Designing a minibinder against a DUF2262 protein

The target is a DUF2262 domain-containing protein from Bacillota, and the sequence used may be just one domain of it. Its site spans several beta strands and nearby loops, where acidic side chains mix with aromatic and nonpolar ones.

Target sequence: MSNIKYNEKEEAYELPYKLWDTSQTVRFYVESEEEIMKHLSVIAQKLAKLDGSRQHIAEQIIDDGFYEGSDAEALAKVLELRNVYVDLDDEDIVVCFETGTDDGYMKDFISVELFADMFEIIDWVNS

Starting binder: SPSFKERHPEIVQGVKRAIRLTRFAIMRVYQFLDENGEGYAAARELLAILKEILEILQEILEAMQ

The predicted pose of the binder on its target:
């Protein structure tokens, strides 16, 4: 956690973190690094859950109708992860991210929330 | 008497979701400016509006607690 840096432009703390075999910048919109350290073990647990859930998320994307293909294993291999941030609300820690692929079977990247160990796809275009 | 949050948990969750989606919109505008240059006035204006919306939504959420 000594790798946490403040991004003045984004007004957020940023942590480099490997997710789905790529280097990601995880953001925290909090007033101090202390708020991150206070919840460090839960944050690490939820990020590990995200890292281990690529196949499950691909299956859920197909099941929820956001991808026109039917091969979840093939989708999982090409899914990208973008704009990962953690919402450190008082009662829950929510990992928020965008995911998708540019292969013609998916219109756009979708927003997903990891809340209470469940992934919820947020379709703000059609919700 | 029960709080607004207890009486209308679905509205509180909707505001929280709007905040989270507004943050993604801000991130996408920053990415656009990084890729196309800080001189795009319309994108900078959109960024300012989105930040105002975020602040208002955060104030609304706080009042619901």
């Amino acid at each position: 956690m000594s790798n946490i840096k403040y991004n003045e432009k984004e007004e957020a703390y940023e942590l480099p973190y490997k997710l789905w075999d790529t280097s990601q910048t995880v953001r925290f919109y909090v007033e101090s690094e202390e708020e991150i350290m206070k919840h460090l073990s839960v944050i690490a647990q939820k990020l590990a859950k995200l890292d281990g859930s690529r196949q499950h998320i691909a299956e859920q994307i197909i099941d929820d109708g956001f991808y026109e293909g039917s091969d979840a294993e093939a989708l999982a291999k090409v899914l990208e992860l973008r704009n990962v941030y953690v919402d450190l609300d008082d009662e829950d820690i929510v990992v928020c991210f965008e995911t998708g692929t540019d292969d013609g079977y998916m219109k756009d990247f979708i927003s997903v929330e990891l809340f209470a160990d469940m992934f919820e796809i947020i379709d703000w275009v059609n919700s | 008497s029960p709080s607004f949050k207890e009486r209308h948990p679905e509205i509180v969750q909707g505001v929280k979701r709007a905040i989270r989606l507004t943050r993604f919109a801000i991130m996408r505008v920053y990415q656009f400016l990084d890729e196309n240059g800080e001189g795009y006035a319309a994108a900078r204006e959109l960024l300012a509006i989105l930040k105002e919306i975020l602040e208002i939504l955060q104030e609304i959420l706080e009042a619901m607690q």

The binder has 65 residues and meets the site mainly through its first helix. Each variant mutates the running best, initially the starting binder, and is compared with it. All structures and binding effects here are model predictions, and experiments might show otherwise.

1. What do D34S in the first helix and K51N in the second do? Prediction: The variant is about level by the score and is not kept. Serine gives up the salt bridge from D34 to target K9, and asparagine loses a marginal contact with target K9 and E11. That bridge therefore seems dispensable here.

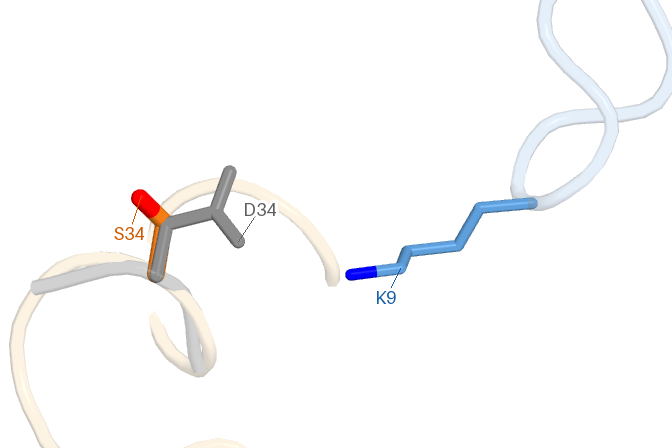
D34S beside target K9, with the old side chain gray, the new one orange and target residues blue. Only one of the repeated predictions is pictured each time, with dashes for its possible hydrogen bonds; only those that persist from model to model count as bonds in the text.

2. How do R28N and Y30K, both in the first helix, fare? Prediction: They are expected to enhance affinity and become the running best. N28 replaces salt bridges to target E98 and D108 with a hydrogen bond to E98. K30 keeps the tyrosine's hydrogen bond to the target K9 backbone and adds a salt bridge to target E11, which binder K51 now also reaches. Positive charge plausibly suits this acidic patch, though neither mutation is tested alone.

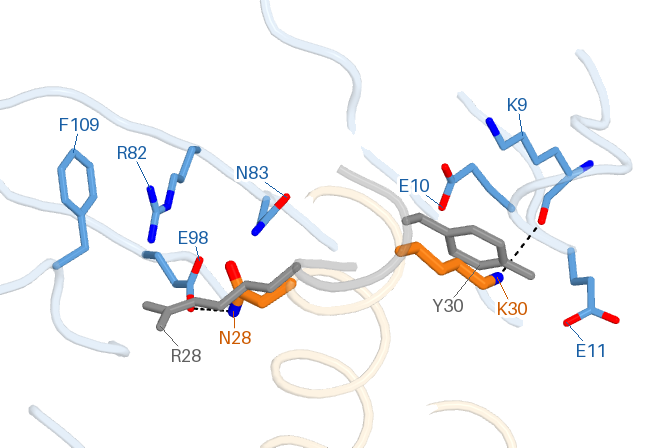
Y30K and R28N with target K9, E10, E11, N83 and E98.

3. What follows from K16R and A41P? Prediction: Expected affinity hardly moves, and the running best stands. Arginine retains the lysine's salt bridge to target D89 and adds a backbone hydrogen bond there and a bridge to target D90. Either basic residue seems to serve. Position 41, in the second helix, has no lasting target contact before or after.

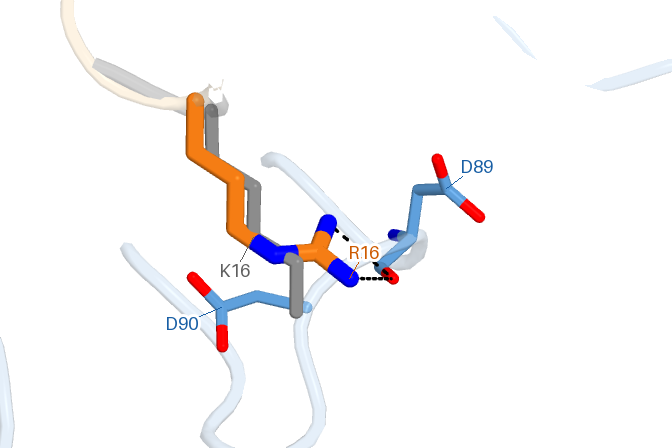
K16R beside target D89 and D90.

4. What about Q13R and Q31N in the first helix? Prediction: The score finds little difference, so neither is retained. Position 13 loses its faint contact with target D92 and F115. Binder N31, whose predecessor only grazes target N83, hydrogen bonds to it, as does binder N28. Extra hydrogen bonds may bring little when they merely replace bonds to water.

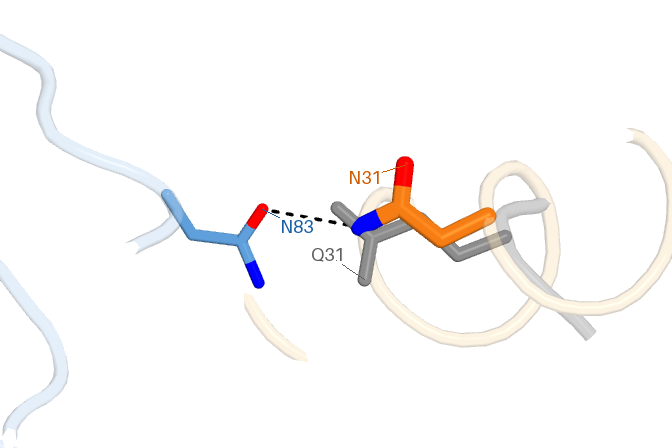
Q31N beside target N83.

5. How does the binder respond to R20Y with D34S? Prediction: This variant is far inferior by the score and cannot be placed reliably on the target. In the running best, R20 bridges target D87 and E113, lies against V94 and C96, and hydrogen bonds to Y85 through the backbone. Since D34S is tolerated in variant 1, losing the arginine is the likelier cause.

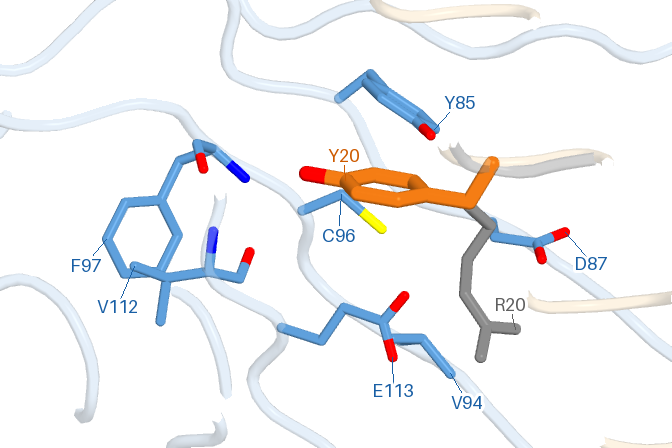
R20Y, laid onto the earlier design's pose, with target Y85, D87, V94, C96 and E113.

6. What happens with K5L, in a binder loop, and K30Y? Prediction: The pair is expected to reduce affinity and is dropped. Leucine cannot keep the salt bridge from K5 to target E91. The restored tyrosine rests against target K9 and E10, but the bridges from binder positions 30 and 51 to target E11 disappear. Lost charge pairing at either end may be responsible.

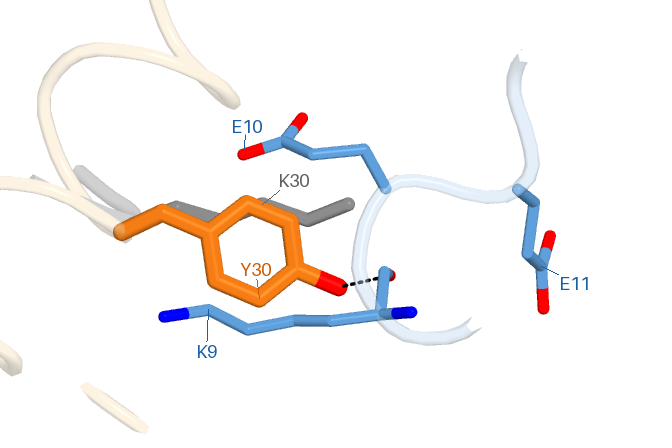
K30Y with target K9, E10 and E11.

7. Where do K5Q and F24Y leave the design? Prediction: It is inferior by the score. Binder F24 sits mid-interface against target N83, Y85, C96, F97, E98 and S111. Tyrosine keeps most of that packing and adds backbone hydrogen bonds, but binder N28 loses target E98, and Q5 loses target E91. Burying a hydroxyl may be costly, although the lost K5 bridge, shared with variant 6, could also explain the decline.

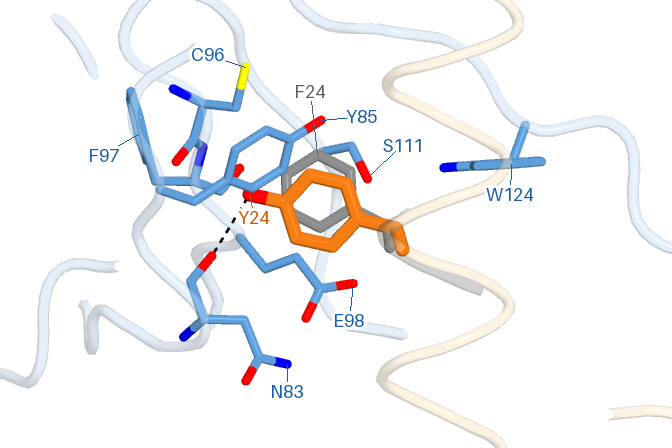
F24Y with target N83, Y85, C96, F97, E98 and S111.

8. What is the effect of K16H and R20L? Prediction: A large reduction in affinity is expected, and the binding arrangement becomes uncertain. Leucine is neutral and histidine mostly so, making them poor substitutes in the salt bridges from K16 to target D89 and from R20 to target D87 and E113. Either loss could matter.

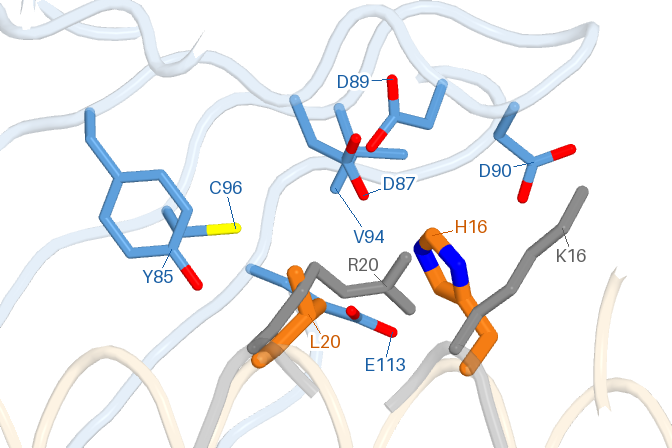
R20L and K16H with target D87, D89, D90 and E113.

9. How do F24M and M27S, a helical turn apart, compare? Prediction: Superior by the score, this variant becomes the running best. M24 keeps the phenylalanine's packing partners except target S111 and gains a backbone hydrogen bond to target N83. S27 trades packing against target Y29, N83 and Y85 for hydrogen bonds to target E10, R27 and N83. A flexible nonpolar chain beside a small polar one may fit this surface more closely, but the credit belongs to the pair.

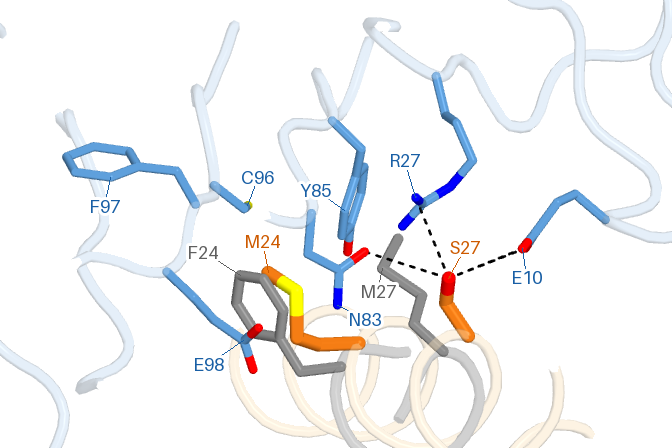
F24M and M27S with target E10, R27, N83, Y85 and C96.

10. What comes of R20F and R23K? Prediction: The variant is greatly inferior by the score, and its position on the target is unresolved. Binder R23 previously lies against target Y29 and Y85, a role lysine might partly fill. Phenylalanine offers no charge for target D87 and E113, which seems the more serious change.

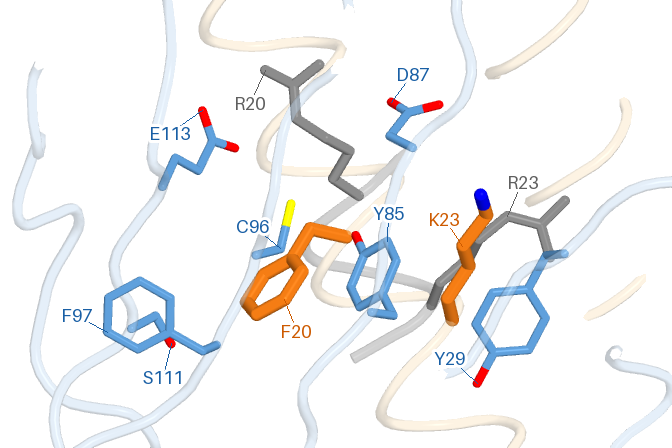
R20F and R23K with target Y29, Y85, D87 and E113.

11. And R20K with L21M? Prediction: These are expected to reduce affinity sharply, and no dependable complex emerges. Methionine replaces a leucine that touches target I122 and W124, while lysine preserves the charge at position 20. If that position is responsible, charge alone is insufficient: arginine's broad guanidinium group may be needed to span target D87 and E113.

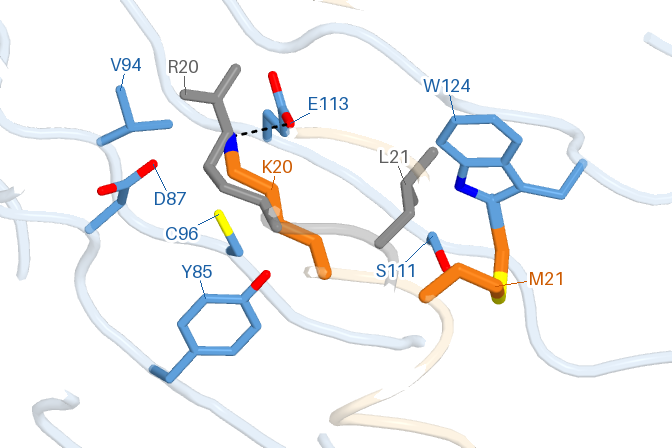
R20K and L21M with target D87, E113 and W124.

12. What do R20M and K30R bring? Prediction: By the score the result is much inferior, with no trustworthy placement. R30 keeps the charge that pairs with target E11. Methionine mimics the nonpolar stem of binder R20 but cannot form its salt bridges. Every replacement tried at position 20 accompanies a large decline, pointing to arginine itself.

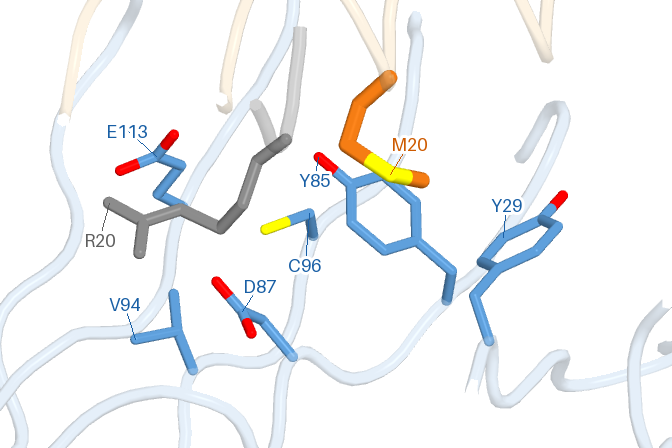
R20M with target Y85, D87, V94, C96 and E113.

13. How do R23Y and M24A perform? Prediction: Reduced affinity is expected, so both are discarded. Y23 contacts target Y29 and Y85 just as arginine does. Alanine keeps the backbone hydrogen bond to target N83 but loses all the methionine's packing, including that against target Y85, C96 and F97. Leaving this surface uncovered is the probable cost.

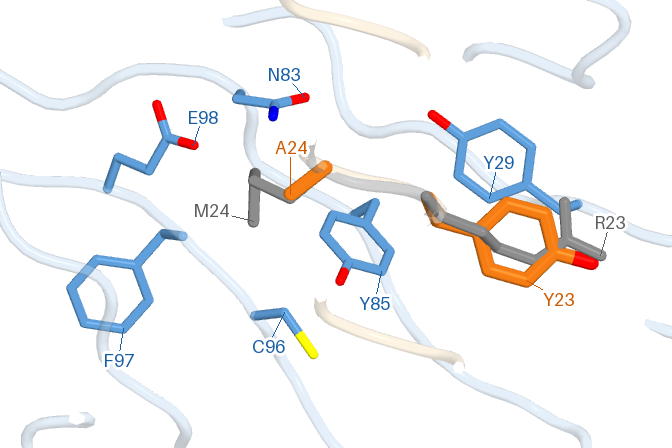
M24A and R23Y with target Y29, N83, Y85, C96 and F97.

14. What results from K16M and D34E? Prediction: The pair is far inferior by the score, and how it would dock is unclear. Methionine removes the charge that pairs with target D89, whereas glutamate could in principle still pair with target K9. Position 16 is thus the stronger suspect, though the longer acid may contribute.

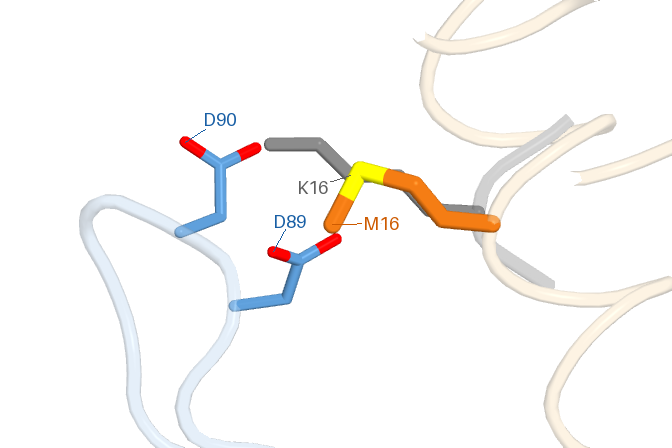
K16M beside target D89 and D90.

15. What changes with Q13L and L21W? Prediction: Expected affinity stays about the same, as does the running best. L13 only brushes target D90 and F115. W21 extends the leucine's contacts with target I122 and W124 to C96, S111, V112 and E113, hydrogen bonding to the last. Meanwhile binder R20 and M24 each lose a packing contact, perhaps offsetting the larger footprint.

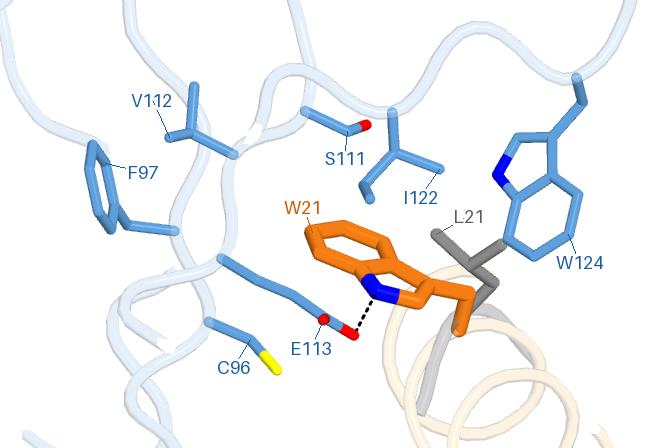
L21W with target C96, S111, V112, E113, I122 and W124.

16. How does K16R combine with S27G? Prediction: The combination is inferior by the score. R16 touches target D90 and hydrogen bonds to the D89 backbone, but lacks the lysine's salt bridge. Glycine forfeits the serine's hydrogen bonds to target E10, R27 and N83 and tends to destabilize helices. As K16R is tolerated in variant 3, S27G is the likelier cause.

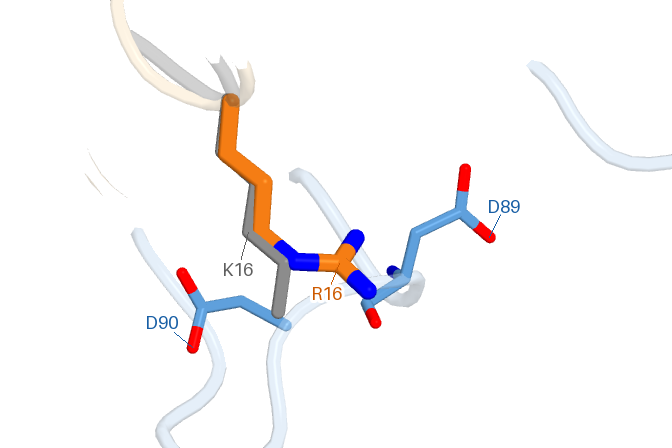
K16R beside target D89 and D90.

17. What do Q13R and N28R do together? Prediction: They are expected to enhance affinity and are carried forward. R13 has only slight contact with target F115. The restored R28 exchanges hydrogen bonds to target N83 and E98 for a salt bridge to E98 and packing against target V125. That seems the likelier source of the gain, and suggests that variant 2 owes its advance to Y30K.

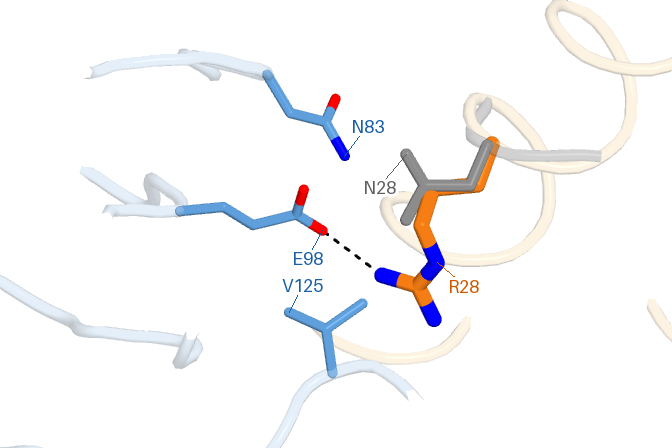
N28R with target N83, E98 and V125.

18. What is the outcome of R13Y and K16A? Prediction: Affinity is expected to be greatly reduced. Y13 makes no persistent target contact, and alanine loses both packing and the salt bridge with target D89. Farther along, binder S27 loses target E10 and binder R28 loses target V125. As in variants 8 and 14, removing the charge at position 16 accompanies a large decline.

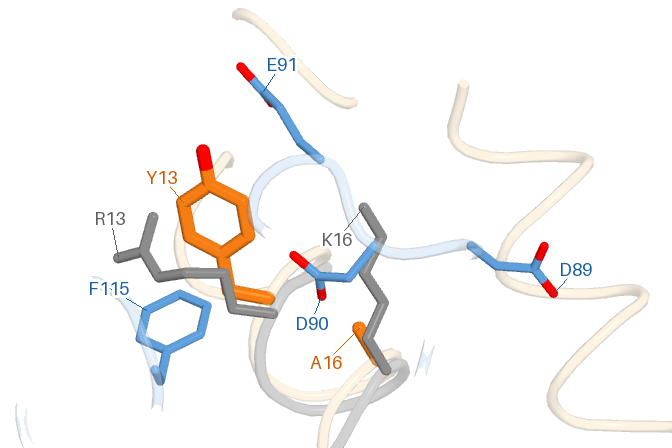
K16A and R13Y with target D89, D90, E91 and F115.

19. How does the design fare with K30R and D34R? Prediction: It is inferior by the score and is set aside. R30 reproduces the lysine's contacts with target K9, E10 and E11. R34 swaps a salt bridge to target K9 for one to E10, but approaches the positive target R27, and binder S27 loses its bond to target E10. Repulsion and competition for that glutamate may explain the decline.

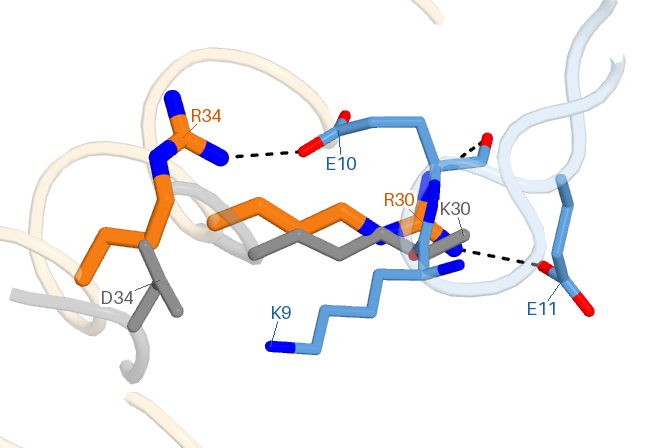
K30R and D34R with target K9, E10 and E11.

The overall best is variant 17, which differs from the start by Q13R, F24M, M27S and Y30K. It is far superior to the start by the score, and its interface is modelled with confidence.

Final binder: SPSFKERHPEIVRGVKRAIRLTRMAISRVKQFLDENGEGYAAARELLAILKEILEILQEILEAMQ

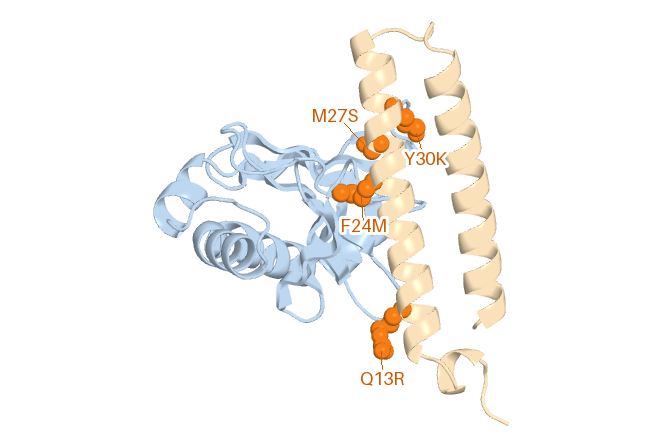
The final complex, with the target pale blue, the binder pale orange and side chains that differ from the start as orange spheres.

The predictions favor a helix that presents positive charges to the target's acids around a nonpolar center. The clearest preferences are arginine at binder position 20, spanning target D87 and E113, and a basic residue at 16, beside target D89. Binder K5, R28 and K30 appear to help by pairing with target E91, E98 and E11, respectively, while binder R17, never varied, bridges target E113 and E120.

In the center, the predictions favor methionine at binder position 24, over target Y85, C96 and F97, together with serine at 27 for hydrogen bonds to target E10 and R27. Binder L21 covers target I122, and binder R23 lies against target Y29 and Y85. Positions 13, 31, 41 and 51 seem more permissive. Although the mutations are tested only in pairs, the predictions argue against replacing binder R20, neutralizing positions 5 or 16, and using alanine at 24, glycine at 27 or arginine at 34.